The target was DNA polymerase III subunit gamma/tau from Escherichia coli.

Target sequence, possibly a single domain: MYEGDAAYKAALDKALKPVGLSGMFGKGGYMDGPGGNVTPVTINGTVWLQGDGCKANTCGWDFIVTLYNPKTHEVVGYRYFGLDDPAYLVWFGEIGVHEFAYLVKNYVAAVN

Starting nanobody, numbered sequentially along the chain: QVQLQESGGGLVQAGGSLRLSCAASGNISGIYVTGWYRQAPGKEREFVASISSDGITNYADSVKGRFTISRDNAKNTVYLQMNSLKPEDTAVYYCAVFMLRSSSPNGISIYWGQGTQVTVSS

The predicted pose of the binder on its target:
């Protein structure tokens, strides 16, 4: 899992570039806050490695959720921003409806 | 831009049924996913069910087999049929729409309804 870290980071940066979020990981970015190891999940028969990240002190309102396919090196996911009205997210990668539905299922409305 | 109106909540005995409605009006083009969420007193809001514009549905494990989400496109309304209700289903139920943003690439705005109370007595 962690052995794919460089491939994961490269795939993530590639997926983030079209939406203007490239380079948001690492020092000063989404990996500086609480974040964790990836968790395997199966969505419609496809095994993904789910990760999430936030900047320091922003985990309630500015975070990113990713799904990484270690076989294809594809990354899909979204960045959530809860301080606008309405709140919004920016999706990235070739996200399918099943993966999007899974990710919004895990979108916790704890940001009250 | 979009307005959401939930209805159909109320008091029901355990084992009973209710149907919630989420009627969307205003600028409804671009709705990508509509979902139902619920919040019991003292708990975080939790996912219940969703339906995509393509008709793909998803359910929380706690409601699977008892709740059914559906859509009537002619009325721009999403329904949540709740059967075999239990006291632990007591909550305020909210609908939310995930709206594609025409003004930014890959952007989705999240709009919430006001909520409707469901109370299941034992």
């Amino acid at each position: 899992m962690y052995e794919g870290d460089a491939a994961y980071k490269a795939a993530l940066d590639k997926a983030l570039k079209p939406v203007g979020l490239s380079g948001m990981f690492g020092k000063g970015g989404y990996m500086d806050g609480p974040g964790g190891n990836v968790t395997p999940v199966t969505i419609n028969g496809t095994v993904w490695l789910q990760g999430d990240g936030c900047k320091a002190n922003t985990c309630g309102w500015d975070f990113i959720v990713t799904l990484y396919n270690p076989k294809t090196h594809e990354v899909v996911g979204y960045r959530y921003f809860g301080l606008d009205d309405p709140a919004y997210l920016v999706w990235f990668g070739e996200i399918g409806v099943h993966e999007f539905a899974y990710l919004v299922k895990n979108y916790v409305a704890a940001v009250n | 831009q979009v307005q959401l109106q939930e209805s159909g909540g109320g008091l029901v005995q355990a084992g009973g049924s209710l149907r919630l409605s989420c009627a969307a009006s205003g600028n409804i083009s671009g709705i990508y996913v509509t979902g139902w969420y619920r919040q019991a007193p003292g708990k975080e809001r939790e996912f219940v069910a969703s339906i995509s514009s393509d008709g793909i549905t998803n359910y929380a494990d706690s409601v699977k087999g008892r709740f059914t989400i559906s859509r009537d496109n002619a009325k721009n309304t999403v329904y949540l049929q709740m059967n075999s209700l239990k006291p632990e289903d007591t909550a305020v139920y909210y609908c939310a729409v995930f709206m594609l943003r025409s003004s930014s690439p890959n952007g989705i705005s999240i709009y919430w309804g006001q909520g409707t109370q469901v109370t299941v007595s034992s």

Every structure and verdict below reflects a computed prediction of the interface, and none was measured in a lab.

The first candidate, N58D/P105R/G107I, was predicted to be helpful and became the baseline. In the binder's CDR2 loop, N58 had only grazed the target, whereas the negatively charged D58 formed a salt bridge with K105 on a target helix. The new CDR3 residues, R105 and I107, made only glancing contact. The charge pair was the likeliest source of the gain, though the three mutations arrived together.

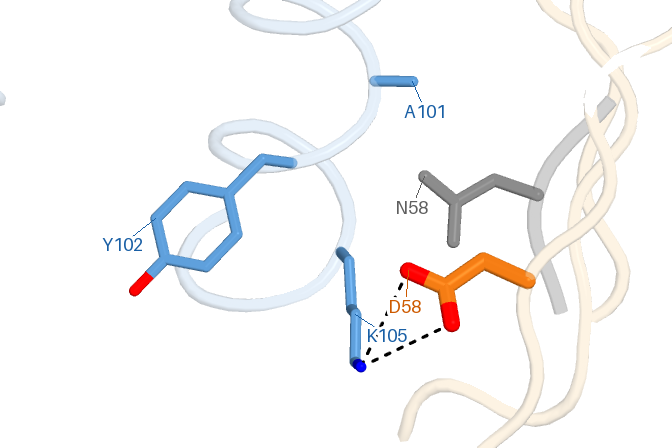
N58D beside target A101, Y102 and K105, with the old side chain in gray, the new one in orange and the target's residues in blue. In every panel, a dashed line is a polar contact in that particular model; a bond that most other predictions lack is treated as absent in the text.

D58N/R105V/Y111N was predicted to be very harmful. It removed both the charge that paired with target K105 and the CDR3 tyrosine that rested on target P86. The nanobody could no longer be placed reliably, so there were no new contacts to interpret.

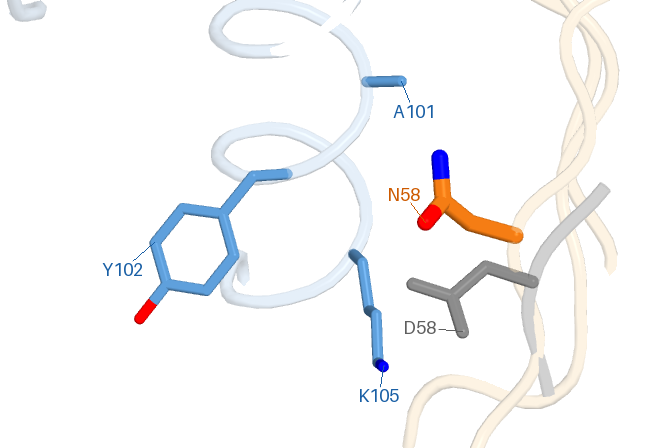
D58N near target A101, Y102 and K105.

Y111V alone was also predicted to be very harmful. The tyrosine had packed against target P86, and valine found no lasting contact. Aromatic rings stack well on proline, and a short, branched side chain probably could not reach this target loop.

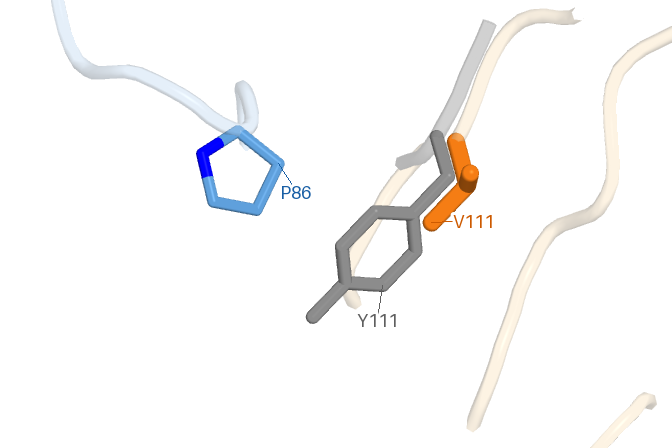
Y111V next to target P86.

For Y32L/V33T/I107D, the prediction was strongly harmful. In CDR1, L32 kept target F100 but lost V97, while the more polar T33 merely brushed F100. In CDR3, D107 put a charge near the target's L89 and V90. Adding polarity beside these hydrophobic residues was a plausible cost, though no single mutation could be blamed.

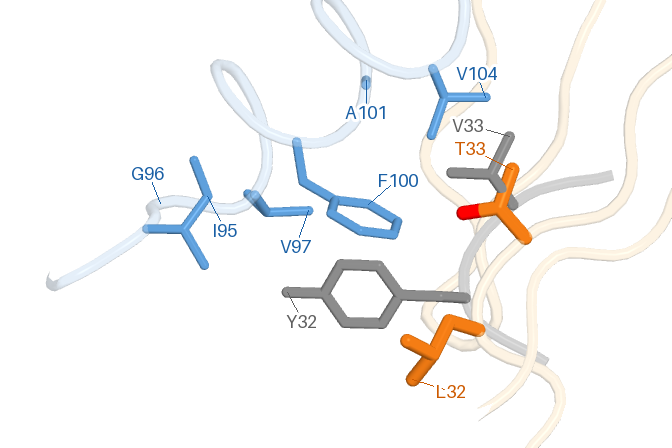
Y32L and V33T with target V97, F100 and V104.

Y32A/S53G/L100V was predicted to be harmful. Binder A32 still met target F100 but not V97, and binder V100 lost the leucine's light touch on target W91. Position 53 in CDR2 had no stable contact either way. Binder F98 also came away from target F100 and V108, suggesting that the smaller side chains loosened the packing despite gains nearby.

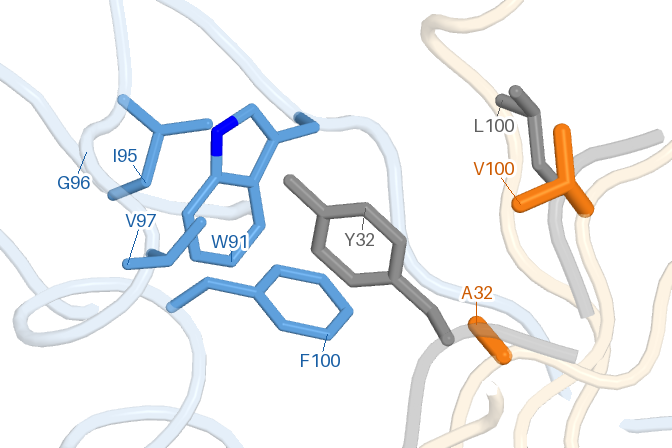
Y32A and L100V with target W91, V97 and F100.

The single mutation D58L came out as harmful in the prediction. Leucine packed against target A101 and K105 but could not form the salt bridge. This supported the idea that the charge at binder position 58 was worth more than added hydrophobic contact.

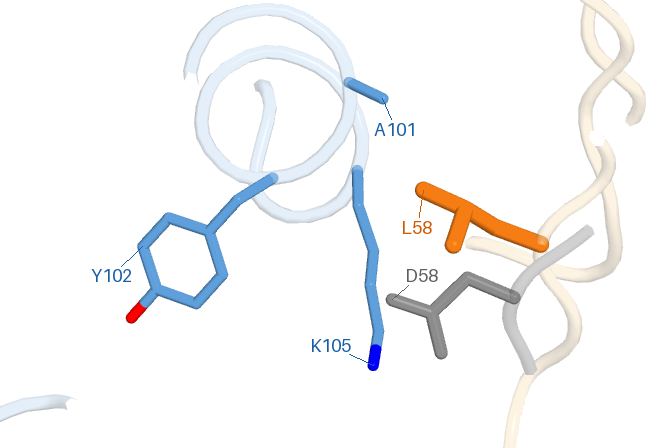
D58L alongside target A101, Y102 and K105.

I107L was predicted to be harmful. The CDR3 isoleucine had skimmed Y88, L89 and W91 on a target strand, and leucine settled more closely on Y88, so these contacts did not explain the loss. One possibility is that isoleucine's preference for an extended backbone suited a stretch of CDR3 that paired with that strand.

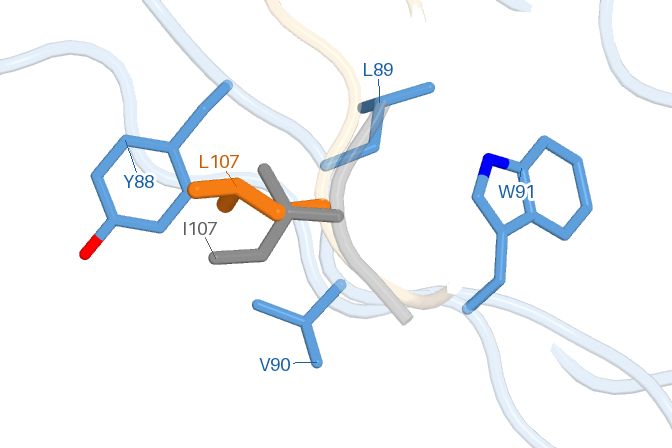
I107L against target Y88, L89, V90 and W91.

Y32F/S109G/Y111A was predicted to be severely harmful, and no dependable binding arrangement emerged. In the baseline, binder Y32 had touched target V97 and F100, while S109 and Y111 both lay against target P86. Given the Y111V result, losing that ring may have been enough, and a flexible glycine could have unsettled CDR3 further.

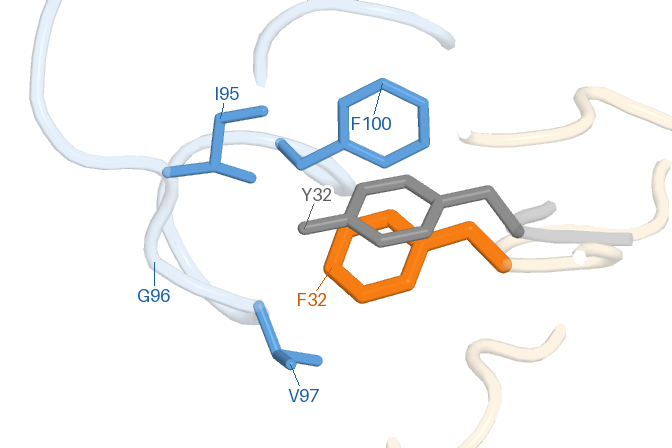
Y32F near target I95, V97 and F100.

S109D was predicted to be helpful and was carried into the baseline. Like the serine before it, this CDR3 aspartate sat against target P86. It gained no salt bridge or hydrogen bond, and binder N106 lost its packing on target W91, so the contacts left the improvement unexplained.

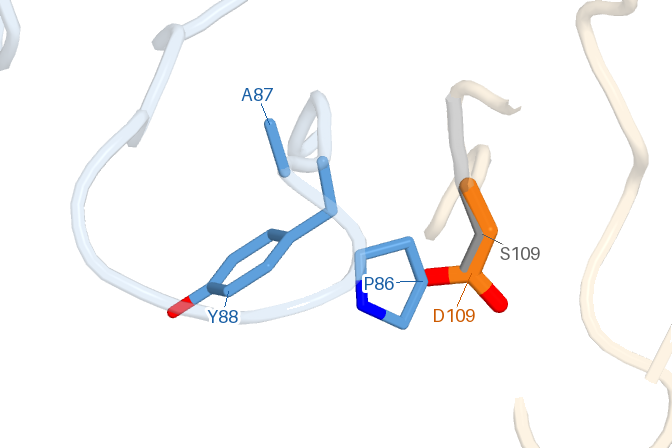
S109D beside target P86, A87 and Y88.

S29P/Y32L/V33L, all in CDR1, was predicted to be harmless but no better, and the baseline stayed. L32 held on to target F100 while giving up I95 and V97, and the larger L33 reached beyond F100 to A101 and V104. These shifts may have offset each other. Binder position 29 made no consistent contact before or after.

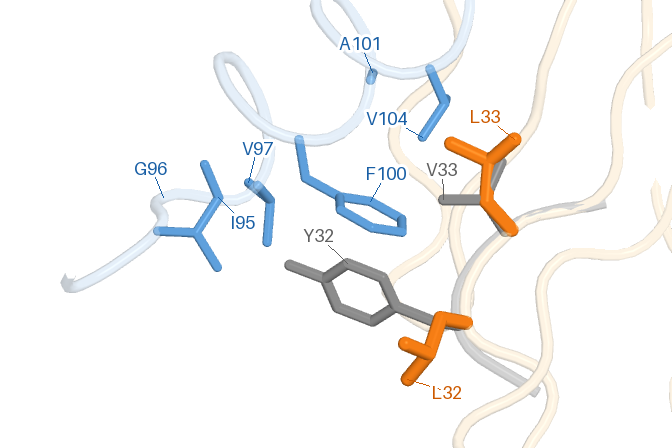
Y32L and V33L among target I95, V97, F100, A101 and V104.

The prediction for Y111Q was very harmful. Glutamine, though longer than valine, also failed to keep hold of target P86. With both a polar and a hydrophobic replacement faring badly on their own, the tyrosine's broad, flat ring looked like the important feature.

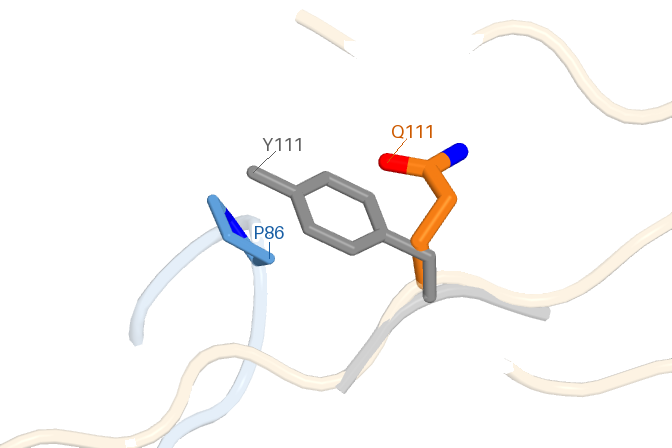
Y111Q facing target P86.

Y32S/D58S/R105I was predicted to be harmful. Binder S32 lost the packing on target I95, V97 and F100, and S58 traded the salt bridge for a faint touch on target K105. Binder I105 lacked even the arginine's slight contact with target I95. The two serines probably weakened the modelled grip on the helix at separate points.

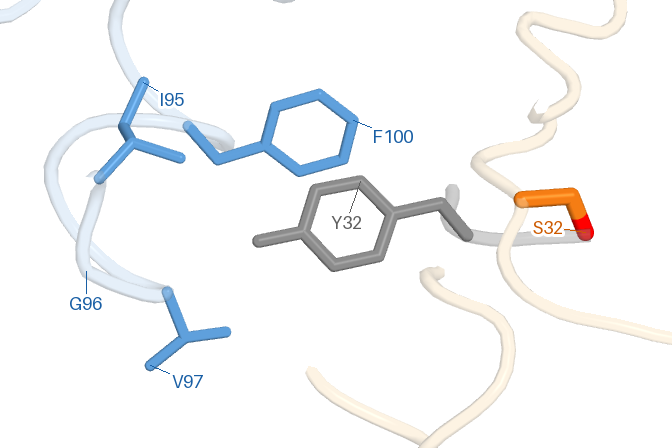
Y32S with target I95, V97 and F100.

Y32L/V33L/D54G was predicted to be harmless, about level with the baseline, and was not kept. The leucines again exchanged contact with target I95 and V97 for contact with A101 and V104. Neither aspartate nor glycine at CDR2 position 54 engaged the target steadily, which fitted the lack of change.

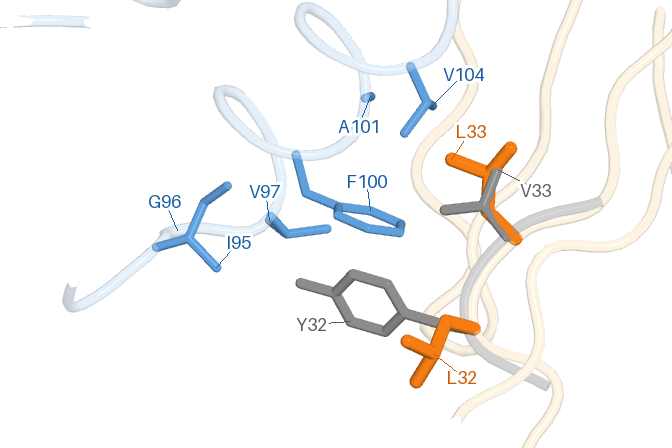
Y32L and V33L near target V97, F100, A101 and V104.

The conservative set D58E/D109E/I110L was predicted to be harmful. Binder E58 kept its charge but lay against target A101 without bridging to K105, suggesting that length mattered too. E109 still met target P86. In CDR3, L110 retained its backbone hydrogen bond to target A87 but lost the isoleucine's packing on Y80, A87, Y88 and L89, a reminder that side chains of equal size can fit very differently.

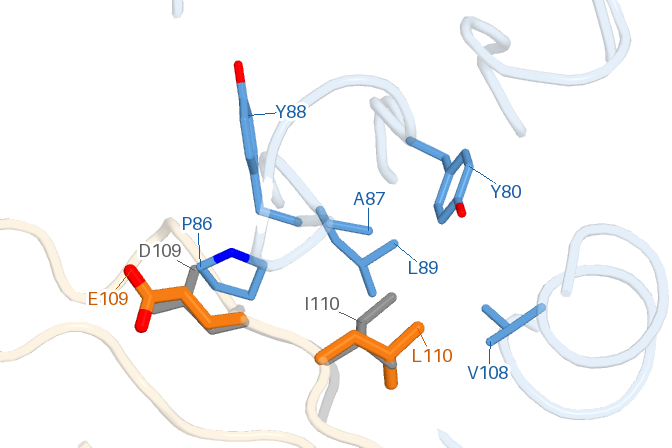
I110L and D109E with target Y80, P86, A87, Y88 and L89.

Y32F/R101S/D109E also drew a harmful prediction. Lacking the tyrosine's hydroxyl, binder F32 touched target F100 but no longer I95 or V97. In CDR3, S101 lost a marginal contact with target Y88, and E109 stayed on P86. D109E had now appeared in two harmful candidates, but without a test on its own its share was uncertain.

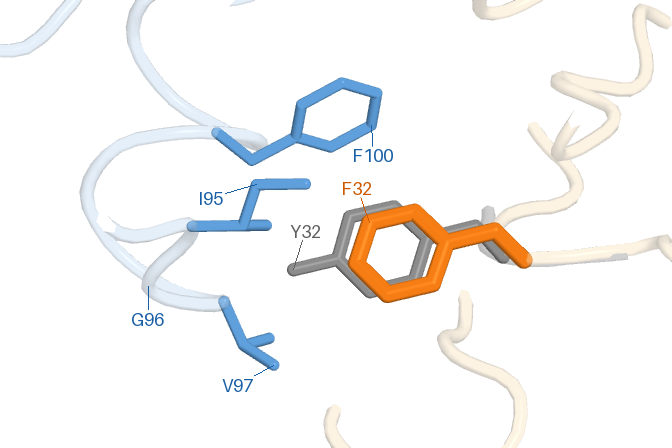
Y32F beside target I95, G96, V97 and F100.

S29P/Y32L/S102G was predicted to be helpful, and all three mutations joined the baseline. L32 again kept only target F100, while neither P29 nor CDR3's G102 had a steady partner. The gains appeared elsewhere: binder V33 reached target A101, framework Y37 hydrogen-bonded to the backbone of target V104, and binder D54 hydrogen-bonded to target H98. Proline and glycine alter the shapes a loop can take, so the benefit may have been indirect. S29P/Y32L had been neutral alongside V33L, which hinted that adding G102 or keeping V33 mattered.

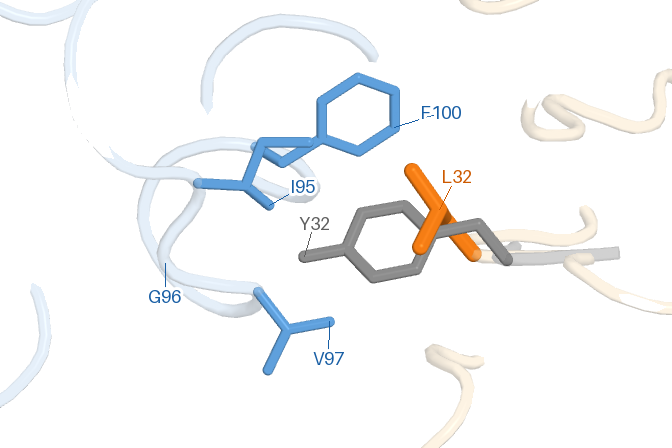
Y32L next to target I95, V97 and F100.

In CDR3, F98I/N106M/I108Y was predicted to be highly harmful. Binder F98 had spanned the target's strand and helix by touching L89, F100 and V104, whereas I98 met only V104 and target Y107. M106 and Y108 kept their backbone hydrogen bonds, but M106 packed on target V19 instead of W91, and the bulky Y108 now touched W91 as well as F100. CDR2 also lost its hold on target H98. Together, the mutations seemed to disturb a closely fitted hydrophobic center.

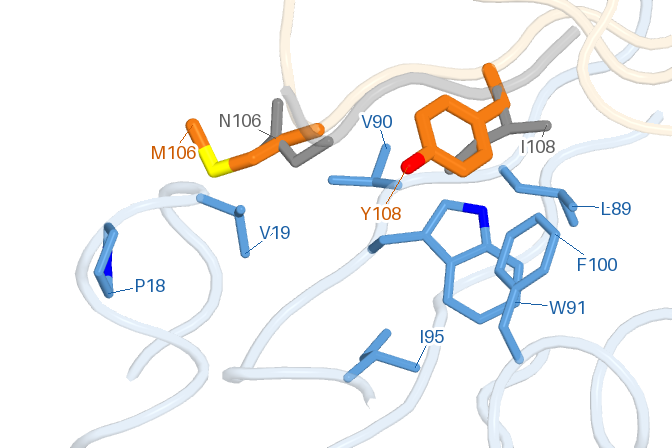
I108Y and N106M among target V19, L89, W91 and F100.

D58W/N106Q/Y111A was predicted to be very harmful, and the nanobody shifted on the target. W58 lay against target Y102 and K105 with no salt bridge, and Q106 kept only the backbone bond to target W91. Neither A111 nor D109 held target P86. Removing D58 or Y111 had each been costly alone, which probably accounted for much of this result.

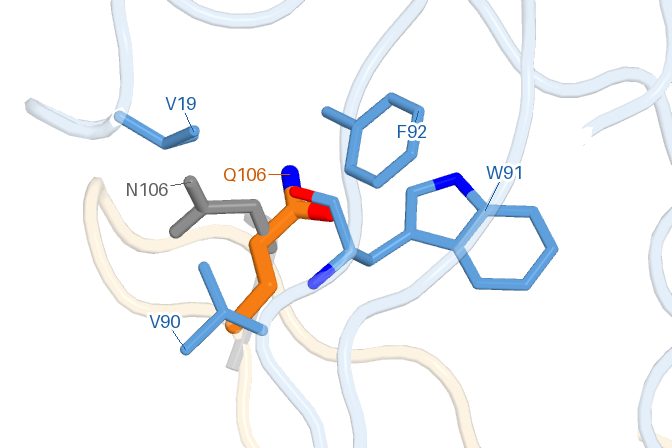
N106Q near target V19, V90, W91 and F92.

For V33W/R101I/D109Y, the predicted effect was strongly harmful. Binder W33 spread over target F100, V104 and K105, and Y109 added target Y88 to its P86 contact, while I101 lost a slight touch on Y88. However, binder D54 and I56 parted from target H98, and binder F98 from target F100. The large rings may have won their contacts by displacing better ones.

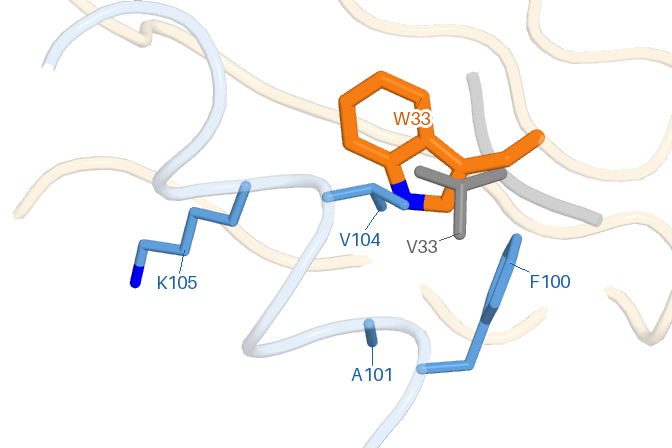
V33W against target F100, A101, V104 and K105.

The best design overall combined N58D/P105R/G107I, S109D and S29P/Y32L/S102G. It was predicted to be far better than the starting nanobody, with a confidently modelled interface.

Final sequence: QVQLQESGGGLVQAGGSLRLSCAASGNIPGILVTGWYRQAPGKEREFVASISSDGITDYADSVKGRFTISRDNAKNTVYLQMNSLKPEDTAVYYCAVFMLRGSSRNIIDIYWGQGTQVTVSS

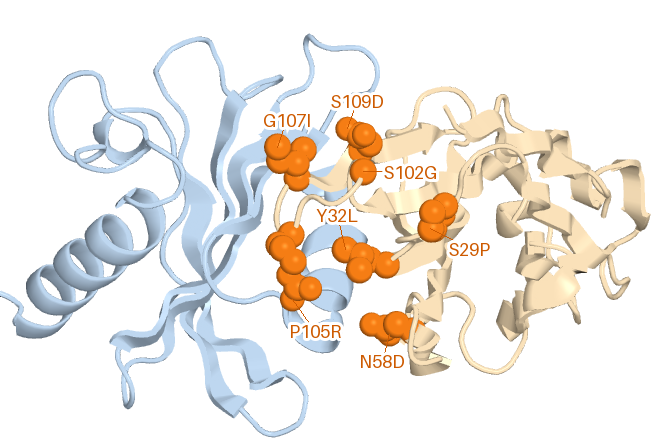
The whole final complex, with the target in pale blue, the binder in pale orange and the side chains that differ from the start as orange spheres.

Along the target's strand and the loop before it, the predictions favored a CDR3 that paired backbone to backbone, with binder N106, I108 and I110 bonded to target W91, L89 and A87. The clearest side chain preference was tyrosine at binder position 111, resting on target P86. Aspartate beat serine at 109, and isoleucine beat leucine at 107 and, less certainly, at 110.

On the target's helix, they favored a short acidic side chain at binder position 58 to pair with target K105, and hydrophobic packing around target F100 from binder L32, V33, F98 and I108. Leucines at 32 and 33 were tolerated together. Binder D54 and I56 added support at target H98, as did framework Y37 and F47 at target V104 and K105.

The predictions argued most directly against losing the ring of Y111 or the salt bridge of D58. Evidence from combined mutations also discouraged very small residues at 32, polar or very bulky ones at 33, and reshaping the center around F98 and I108. Extra contact alone was a poor guide, since several side chains touched more of the target in designs that fared worse.